User: Which surface does this antibody Fv cover on its target, the hydroxymyristoyl-ACP dehydratase from Rhodanobacteraceae?

Target sequence: MNPVHAFTIDAGHPAFAGHFPGHPIAPGVLLLQHVADALRAVAGERMTGVPEAKFIQPLLPGESASVTLAGGEGRWKFTVARGSDVLVRGSVTGSAA

Starting design: VH: EVQLVQSGAEVKKPGSSVKVSCKASGYTFSDSAISWVRQAPGQGLEWMGVIYLTVGFTNYAQKFQGRVTITADESTSTAYMELSSLRSEDTAVYYCARLSTRTGLSLDYWGQGTLVTVSS VL: NFMLTQPHSVSESPGKTVTISCTRSSGSIGGNPVQWYQQRPGSAPTTVIYEDNKRPSGVPDRFSGSIDSSSNSASLTISGLKTEDEADYYCQSGNMFHGIAVFGGGTKLTVL

Computed backbone of the complex, before any changes:
Amino acid sequence: MNPVHAFTIDAGHPAFAGHFPGHPIAPGVLLLQHVADALRAVAGERMTGVPEAKFIQPLLPGESASVTLAGGEGRWKFTVARGSDVLVRGSVTGSAA
Amino acid sequence: EVQLVQSGAEVKKPGSSVKVSCKASGYTFSDSAISWVRQAPGQGLEWMGVIYLTVGFTNYAQKFQGRVTITADESTSTAYMELSSLRSEDTAVYYCARLSTRTGLSLDYWGQGTLVTVSS
Amino acid sequence: NFMLTQPHSVSESPGKTVTISCTRSSGSIGGNPVQWYQQRPGSAPTTVIYEDNKRPSGVPDRFSGSIDSSSNSASLTISGLKTEDEADYYCQSGNMFHGIAVFGGGTKLTVL
Repeated sequence: MNPVHAFTIDAGHPAFAGHFPGHPIAPGVLLLQHVADALRAVAGERMTGVPEAKFIQPLLPGESASVTLAGGEGRWKFTVARGSDVLVRGSVTGSAA
Repeated sequence: EVQLVQSGAEVKKPGSSVKVSCKASGYTFSDSAISWVRQAPGQGLEWMGVIYLTVGFTNYAQKFQGRVTITADESTSTAYMELSSLRSEDTAVYYCARLSTRTGLSLDYWGQGTLVTVSS
Repeated sequence: NFMLTQPHSVSESPGKTVTISCTRSSGSIGGNPVQWYQQRPGSAPTTVIYEDNKRPSGVPDRFSGSIDSSSNSASLTISGLKTEDEADYYCQSGNMFHGIAVFGGGTKLTVL
């Protein structure tokens, strides 16, 4: 079963500072941090690299997303999605914490 | 105090590779990101790429895609930039610089620069 | 991708005010943070403005940054010009979603 790790990036998150009059967008690296959190929570692995990441569309302030992981033993495919909309997909490596 | 100390100047032949090191101190290296920026003589600053250490993610400017590799060794708090298939127009000062936040774009501390000269 | 265009050079007398522009060729200037770096000959750059209009500690308040969405540009304004302000100035922005940065071409400021 592919684990699901849900998260929300609060509209007041510091990553949105300095963009108030523009179009605030969560940085792609922040989404990858949630992938790392998911990997630690689900498999007890520390994320060690991102061999592939395709950034498709952004997550806006206050929106919720989920991380899906598939694989094991230090090699994982991931998807970050907002409902049925894929935001980021790719692969990560991990090692036992 | 945050410091970024780079390896010394290098003279290279066309077609070879160079690997520049950037040793960080005064902060938690693994919580950060390091960009590499170059400056040819008399020219402006040119962004080459970045490594985000919190997630092990790298990204490169399109111009350098396929020739540049940015890596890090967390045990020595050292980032590396390797540029292959060198040409004379790669003669430049190469800087490493720390991102001020792990998710932003601002560079707050810069290394002293490493002159790489490519001559035949 | 996109470019940031700056004037090649600007000059002004001590005590006066200068504004250096930085125009983004595509995508919104207001959608990504803009930094400004000062570089003196033989030295690494240093930050004078980050995140559009913020000053690092130690940078005098005569340095200010602004965004103009209608011209899709950013500006660095230096008031009360001093001879020590003579340097090259670079704007930098990027794409926060992809983690990409881009520098402007640089502006040489001469204080006469």

Model: It covers a largely hydrophobic patch made of the target helix from Gly28 to Gln33, the loop leading into it, and the neighbouring strands and loops from Met47 to Pro58. Heavy CDR-H2 lies across the helix and strands, CDR-H3 sits near the start of the helix, and light CDR-L3 reaches from there to target Phe55. Numbering is sequential along each chain. All structures and binding changes here are computed predictions, not experimental observations.

User: Take the starting design as the reference, to be replaced whenever a step improves on it. What does light Asn32 to Leu do?

Model: Computed binding goes down sharply. The asparagine, in CDR-L1, only grazes target His19, yet with leucine the antibody cannot be placed reliably on the target. So faint a contact does not explain the loss, though the polar amide may help shape the loop.

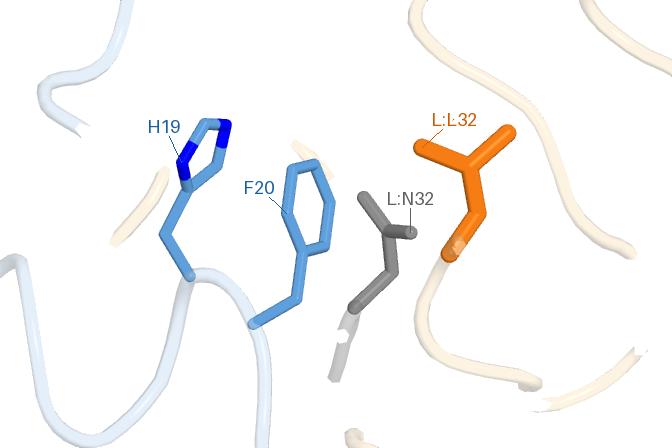
Light Asn32 to Leu near target His19 and Phe20, with the old side chain gray, the new one orange and target residues blue. Here and below, any dashes link polar atoms that lie close in one sampled model; the text follows the consensus of the predictions, so the two can differ.

User: What about heavy Gly104 to Tyr, in CDR-H3?

Model: This change is predicted to stabilize the complex, and the variant becomes the reference. Glycine has no lasting contact with the target. Tyrosine lies against target Pro27, Val29 and Leu30 and forms a hydrogen bond with Gln33. Elsewhere, light Phe97 picks up target Val88, while heavy Thr103 lets go of target Pro27. The likely benefit is that a broad ring covers hydrophobic surface that glycine cannot reach.

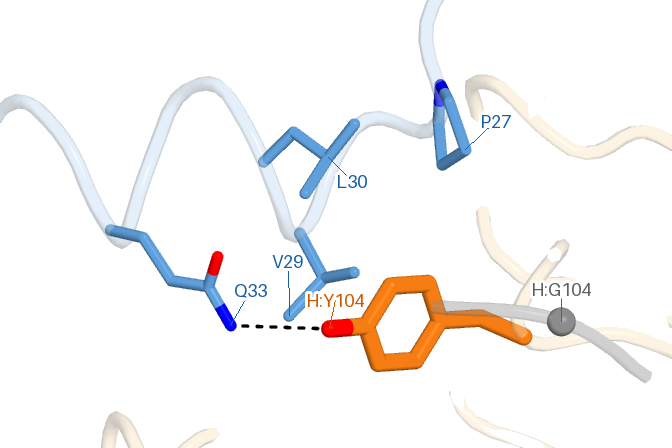
Heavy Gly104 to Tyr, with target Pro27, Val29, Leu30 and Gln33.

User: How does heavy Tyr52 to Ile fare?

Model: It scores far below the reference. Both side chains touch target Val29 from CDR-H2, but with isoleucine the antibody shifts on the target. A hydrophobic contact alone seems insufficient here, and the flat tyrosine ring may set the docking geometry in a way that a shorter, branched chain cannot.

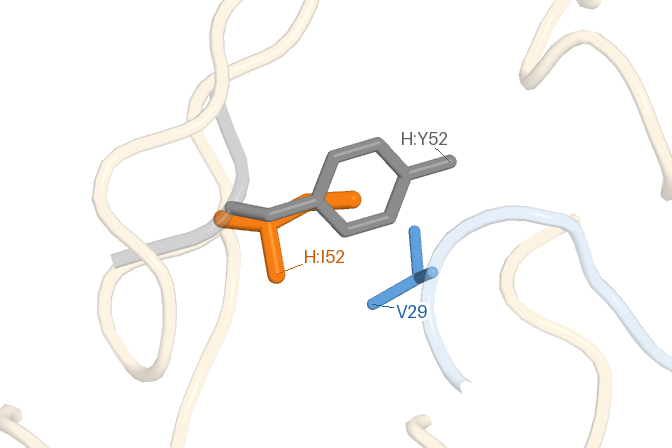
Heavy Tyr52 to Ile, beside target Val29.

User: And light Met96 to Tyr, in CDR-L3?

Model: That is predicted to destabilize the complex severely. Methionine rests against target Ile25 and Pro27, and its backbone forms a hydrogen bond with that of target Gly28. The tyrosine variant has no dependable binding arrangement, so its contacts are unknown. Plausibly, flexible methionine fits where the two backbones come close and a bulky, rigid ring does not.

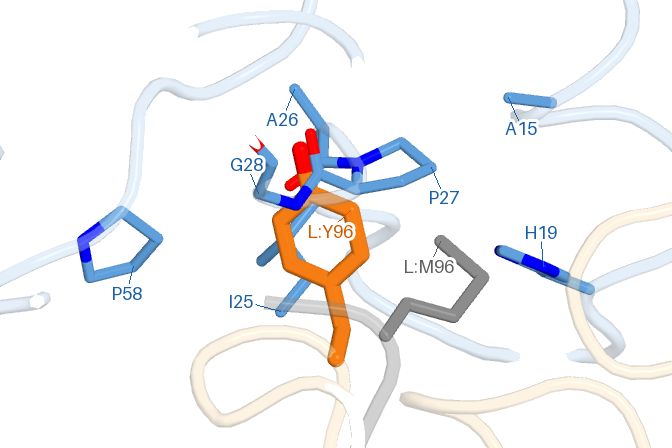
Light Met96 to Tyr, laid onto the reference pose, with target Ala15, His19, Ile25 to Gly28, and Pro58.

User: What happens with heavy Phe57 to Leu?

Model: Computed binding drops steeply. This CDR-H2 phenylalanine nestles among target Leu32, Val50 and Phe55, and with leucine the antibody's placement becomes uncertain. Leucine is hydrophobic too, which suggests that this patch needs the reach or flat face of the ring.

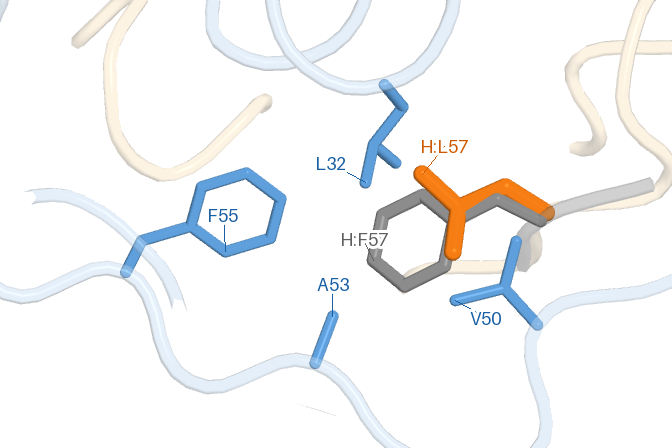
Heavy Phe57 to Leu, overlaid on the reference pose, with target Leu32, Val50, Ala53 and Phe55.

User: What does heavy Tyr52 to Met give?

Model: The variant scores far below the reference. Tyrosine leans on target Val29, whereas methionine yields no trustworthy model of the complex. Neither a branched nor a flexible nonpolar chain replaces this tyrosine, so its ring, its hydroxyl or both probably matter.

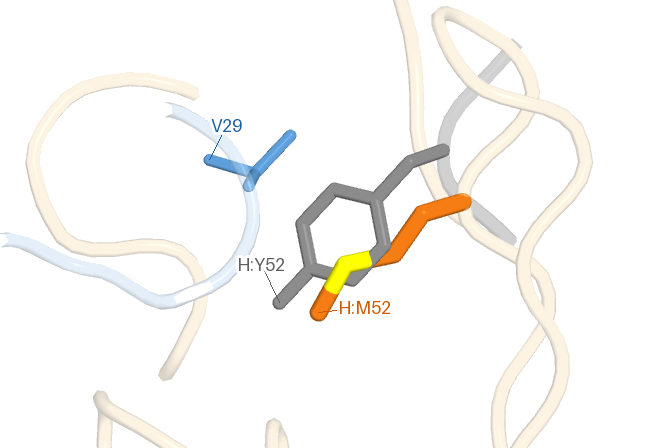
Heavy Tyr52 to Met, next to target Val29.

User: How about light Asn95 to Leu?

Model: A large destabilization of the complex is predicted. The asparagine only brushes target Ile25, and the leucine variant has no well-defined position on the target. Direct contact does not account for this. Asparagine often supports turns through hydrogen bonds, so it may hold CDR-L3 in shape for light Met96 and Phe97.

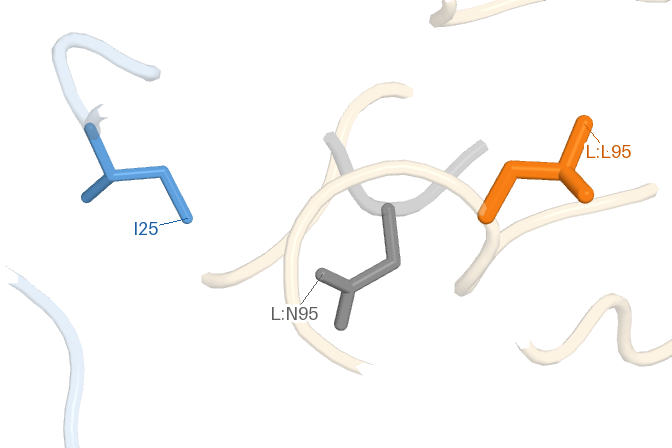
Light Asn95 to Leu, with target Ile25.

User: In CDR-L2, what does light Glu51 to Asp do?

Model: Computed binding is essentially unchanged, and the reference keeps glutamate. Glutamate skims target Gly18, and aspartate skims Gly18 and His19. The change preserves the negative charge at the edge of the interface, where side-chain length seems to matter little.

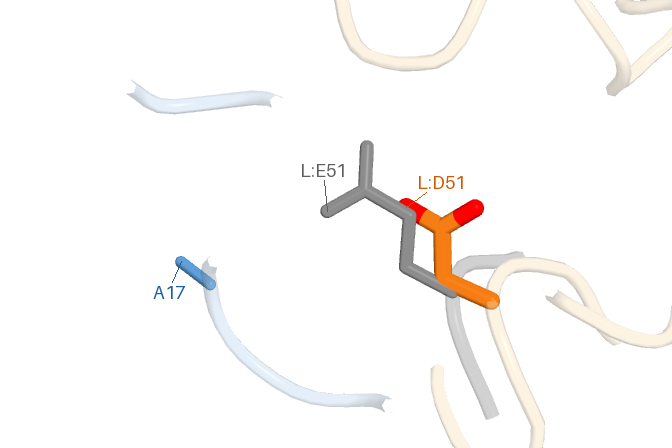
Light Glu51 to Asp, with target Ala17.

User: And its neighbour, light Asp52 to Ser?

Model: This step scores above the reference and is carried forward alongside heavy Tyr104. Aspartate makes only glancing contact with target Gly18, His19 and Phe20, while serine settles against Phe20. Light Met96 also gains target Ala15, and light Pro33 loses target His19. A small, neutral side chain probably sits more easily beside an aromatic ring than a carboxylate, which is costly to strip of water.

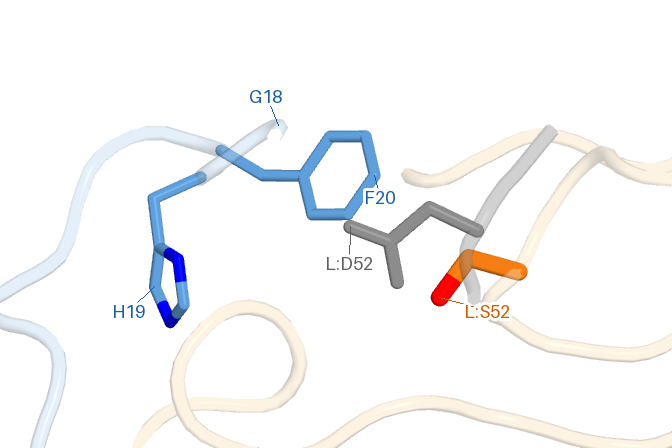
Light Asp52 to Ser, with target Gly18, His19 and Phe20.

User: What comes of heavy Tyr104 to Phe?

Model: It scores level with the reference, so tyrosine stays. Phenylalanine still covers target Pro27, Val29 and Leu30, but the hydrogen bond to Gln33 is gone, as is a contact between heavy Phe57 and target Ala53. Since this change removes only the hydroxyl, it suggests that the ring supplies most of the predicted gain over glycine.

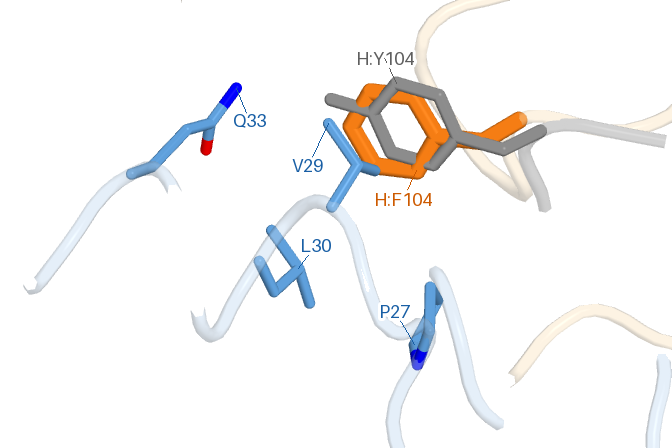
Heavy Tyr104 to Phe, with target Pro27, Val29, Leu30 and Gln33.

User: What is the effect of heavy Gly56 to Trp, in CDR-H2?

Model: Computed binding goes up, making this the new reference. Glycine forms a backbone-to-backbone hydrogen bond with target Val50. Tryptophan gives up that bond and lies against target Thr48 instead. Covering the strand with a large indole ring apparently more than repays the loss.

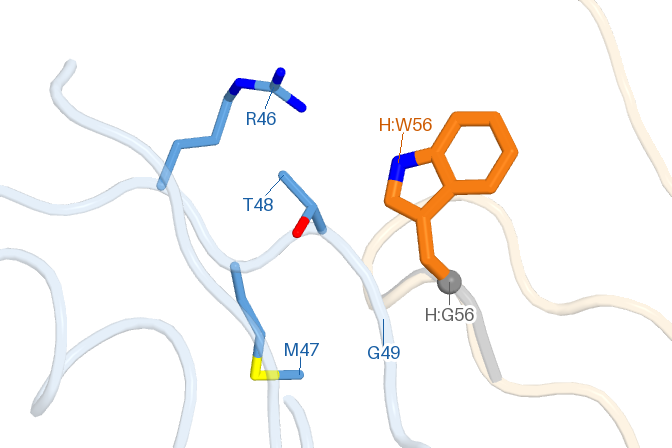
Heavy Gly56 to Trp, with target Arg46, Met47, Thr48 and Gly49.

User: And heavy Phe57 to Glu?

Model: It is predicted to destabilize the complex greatly. Where phenylalanine fits against target Leu32, Val50 and Phe55, glutamate leaves the binding arrangement unresolved. Burying a charge among those nonpolar residues should be costly, but neutral leucine also fares badly, so losing the ring may be the shared cause.

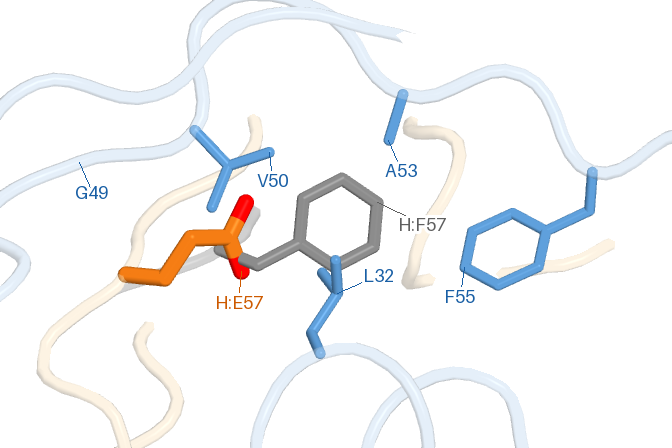
Heavy Phe57 to Glu, with target Leu32, Gly49, Val50, Ala53 and Phe55.

User: How does heavy Val55 to Ile compare?

Model: It scores about the same as the reference, and valine is retained. Valine, in CDR-H2, meets target Leu32, Gln33 and Met47, and isoleucine adds Val29. Other contacts appear between heavy Phe57 and target Val29, heavy Tyr104 and target Ala15, and light Pro33 and target Gly18. Meanwhile, heavy Arg102 leaves target Pro14, and light His98 loses its hydrogen bond to the backbone of target Phe55. The site seems to accept either branched side chain, with gains and losses perhaps cancelling.

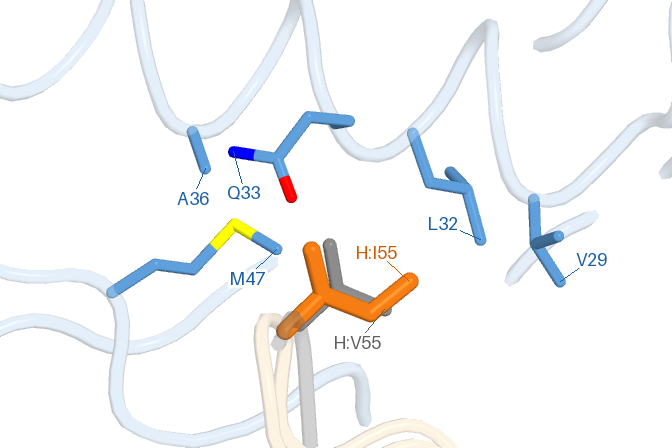
Heavy Val55 to Ile, with target Val29, Leu32, Gln33, Ala36 and Met47.

User: What about light Pro33 to Phe, in CDR-L1?

Model: Computed binding goes down by a wide margin. Proline has no persistent target contact in the reference, whereas phenylalanine reaches target Ala17, Gly18 and Pro21. However, hydrogen bonds are lost from heavy Thr54 to target Gln33 and from light His98 to the backbone of target Phe55. The larger ring may nudge the antibody out of alignment, or the loop may need proline's rigidity.

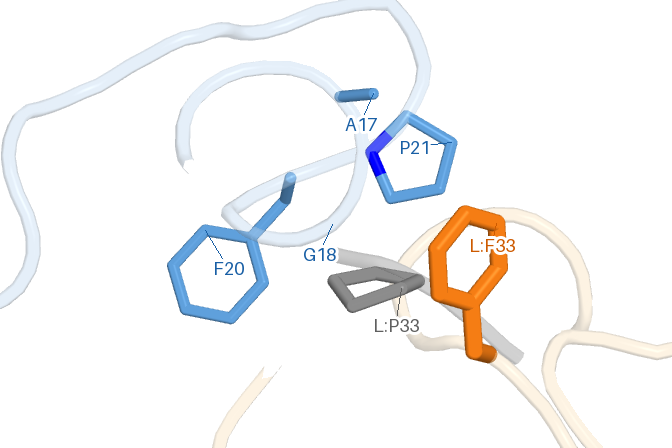
Light Pro33 to Phe, with target Ala17, Gly18, Phe20 and Pro21.

User: What does heavy Thr103 to Ser do?

Model: Predicted stability holds steady, and the reference keeps threonine. This CDR-H3 residue touches target Ala15, while serine, a methyl group smaller, makes no consistent contact. Heavy Tyr104 takes up target Ala15, and light Pro33 gains target Gly18 and His19, which may compensate.

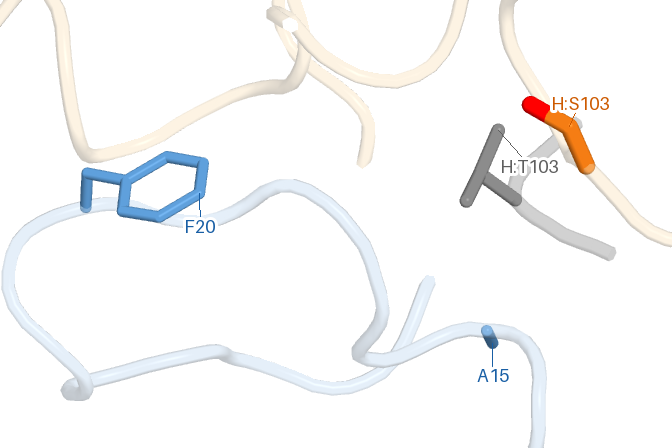
Heavy Thr103 to Ser, with target Ala15 and Phe20.

User: Which design comes out best overall?

Model: The one combining heavy Gly104 to Tyr, light Asp52 to Ser and heavy Gly56 to Trp. It scores far above the starting design, and its interface is predicted with confidence.

Final design: VH: EVQLVQSGAEVKKPGSSVKVSCKASGYTFSDSAISWVRQAPGQGLEWMGVIYLTVWFTNYAQKFQGRVTITADESTSTAYMELSSLRSEDTAVYYCARLSTRTYLSLDYWGQGTLVTVSS VL: NFMLTQPHSVSESPGKTVTISCTRSSGSIGGNPVQWYQQRPGSAPTTVIYESNKRPSGVPDRFSGSIDSSSNSASLTISGLKTEDEADYYCQSGNMFHGIAVFGGGTKLTVL

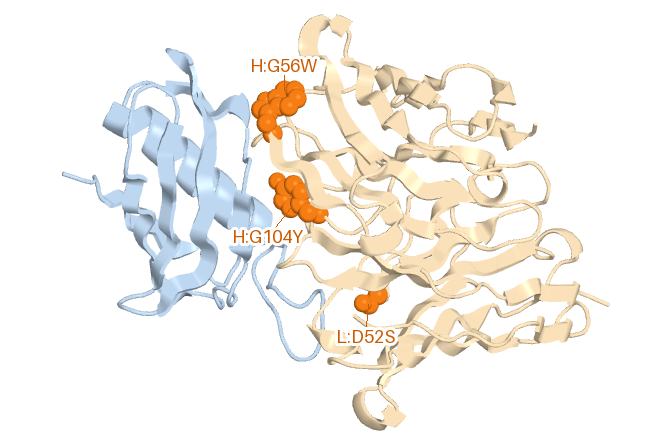
The whole final complex, with the target pale blue, the binder pale orange and the side chains that differ from the start as orange spheres.

User: So what does this target want from a binder?

Model: The predictions favor aromatic side chains over its hydrophobic helix and adjoining strands: heavy Tyr52 on target Val29, heavy Phe57 among target Leu32, Val50 and Phe55, heavy Trp56 on target Thr48, and Tyr or Phe at heavy 104 across target Pro27, Val29 and Leu30. Heavy 55 accepts Val or Ile, and heavy 103 Thr or Ser.

On the light chain, they favor flexible Met96, which joins light Phe97 in hydrogen bonding to the backbone of target Gly28. Light Phe97 also spans target Phe55 to Pro58, though no step tests it. Small, neutral serine is preferred to aspartate at light 52, beside target Phe20, while light 51 takes either acidic residue.

The predictions argue against replacing the rings at heavy 52 and 57 with non-aromatic side chains, putting bulky rings at light 33 or 96, and exchanging light Asn32 or Asn95 for leucine, however little those asparagines touch the target.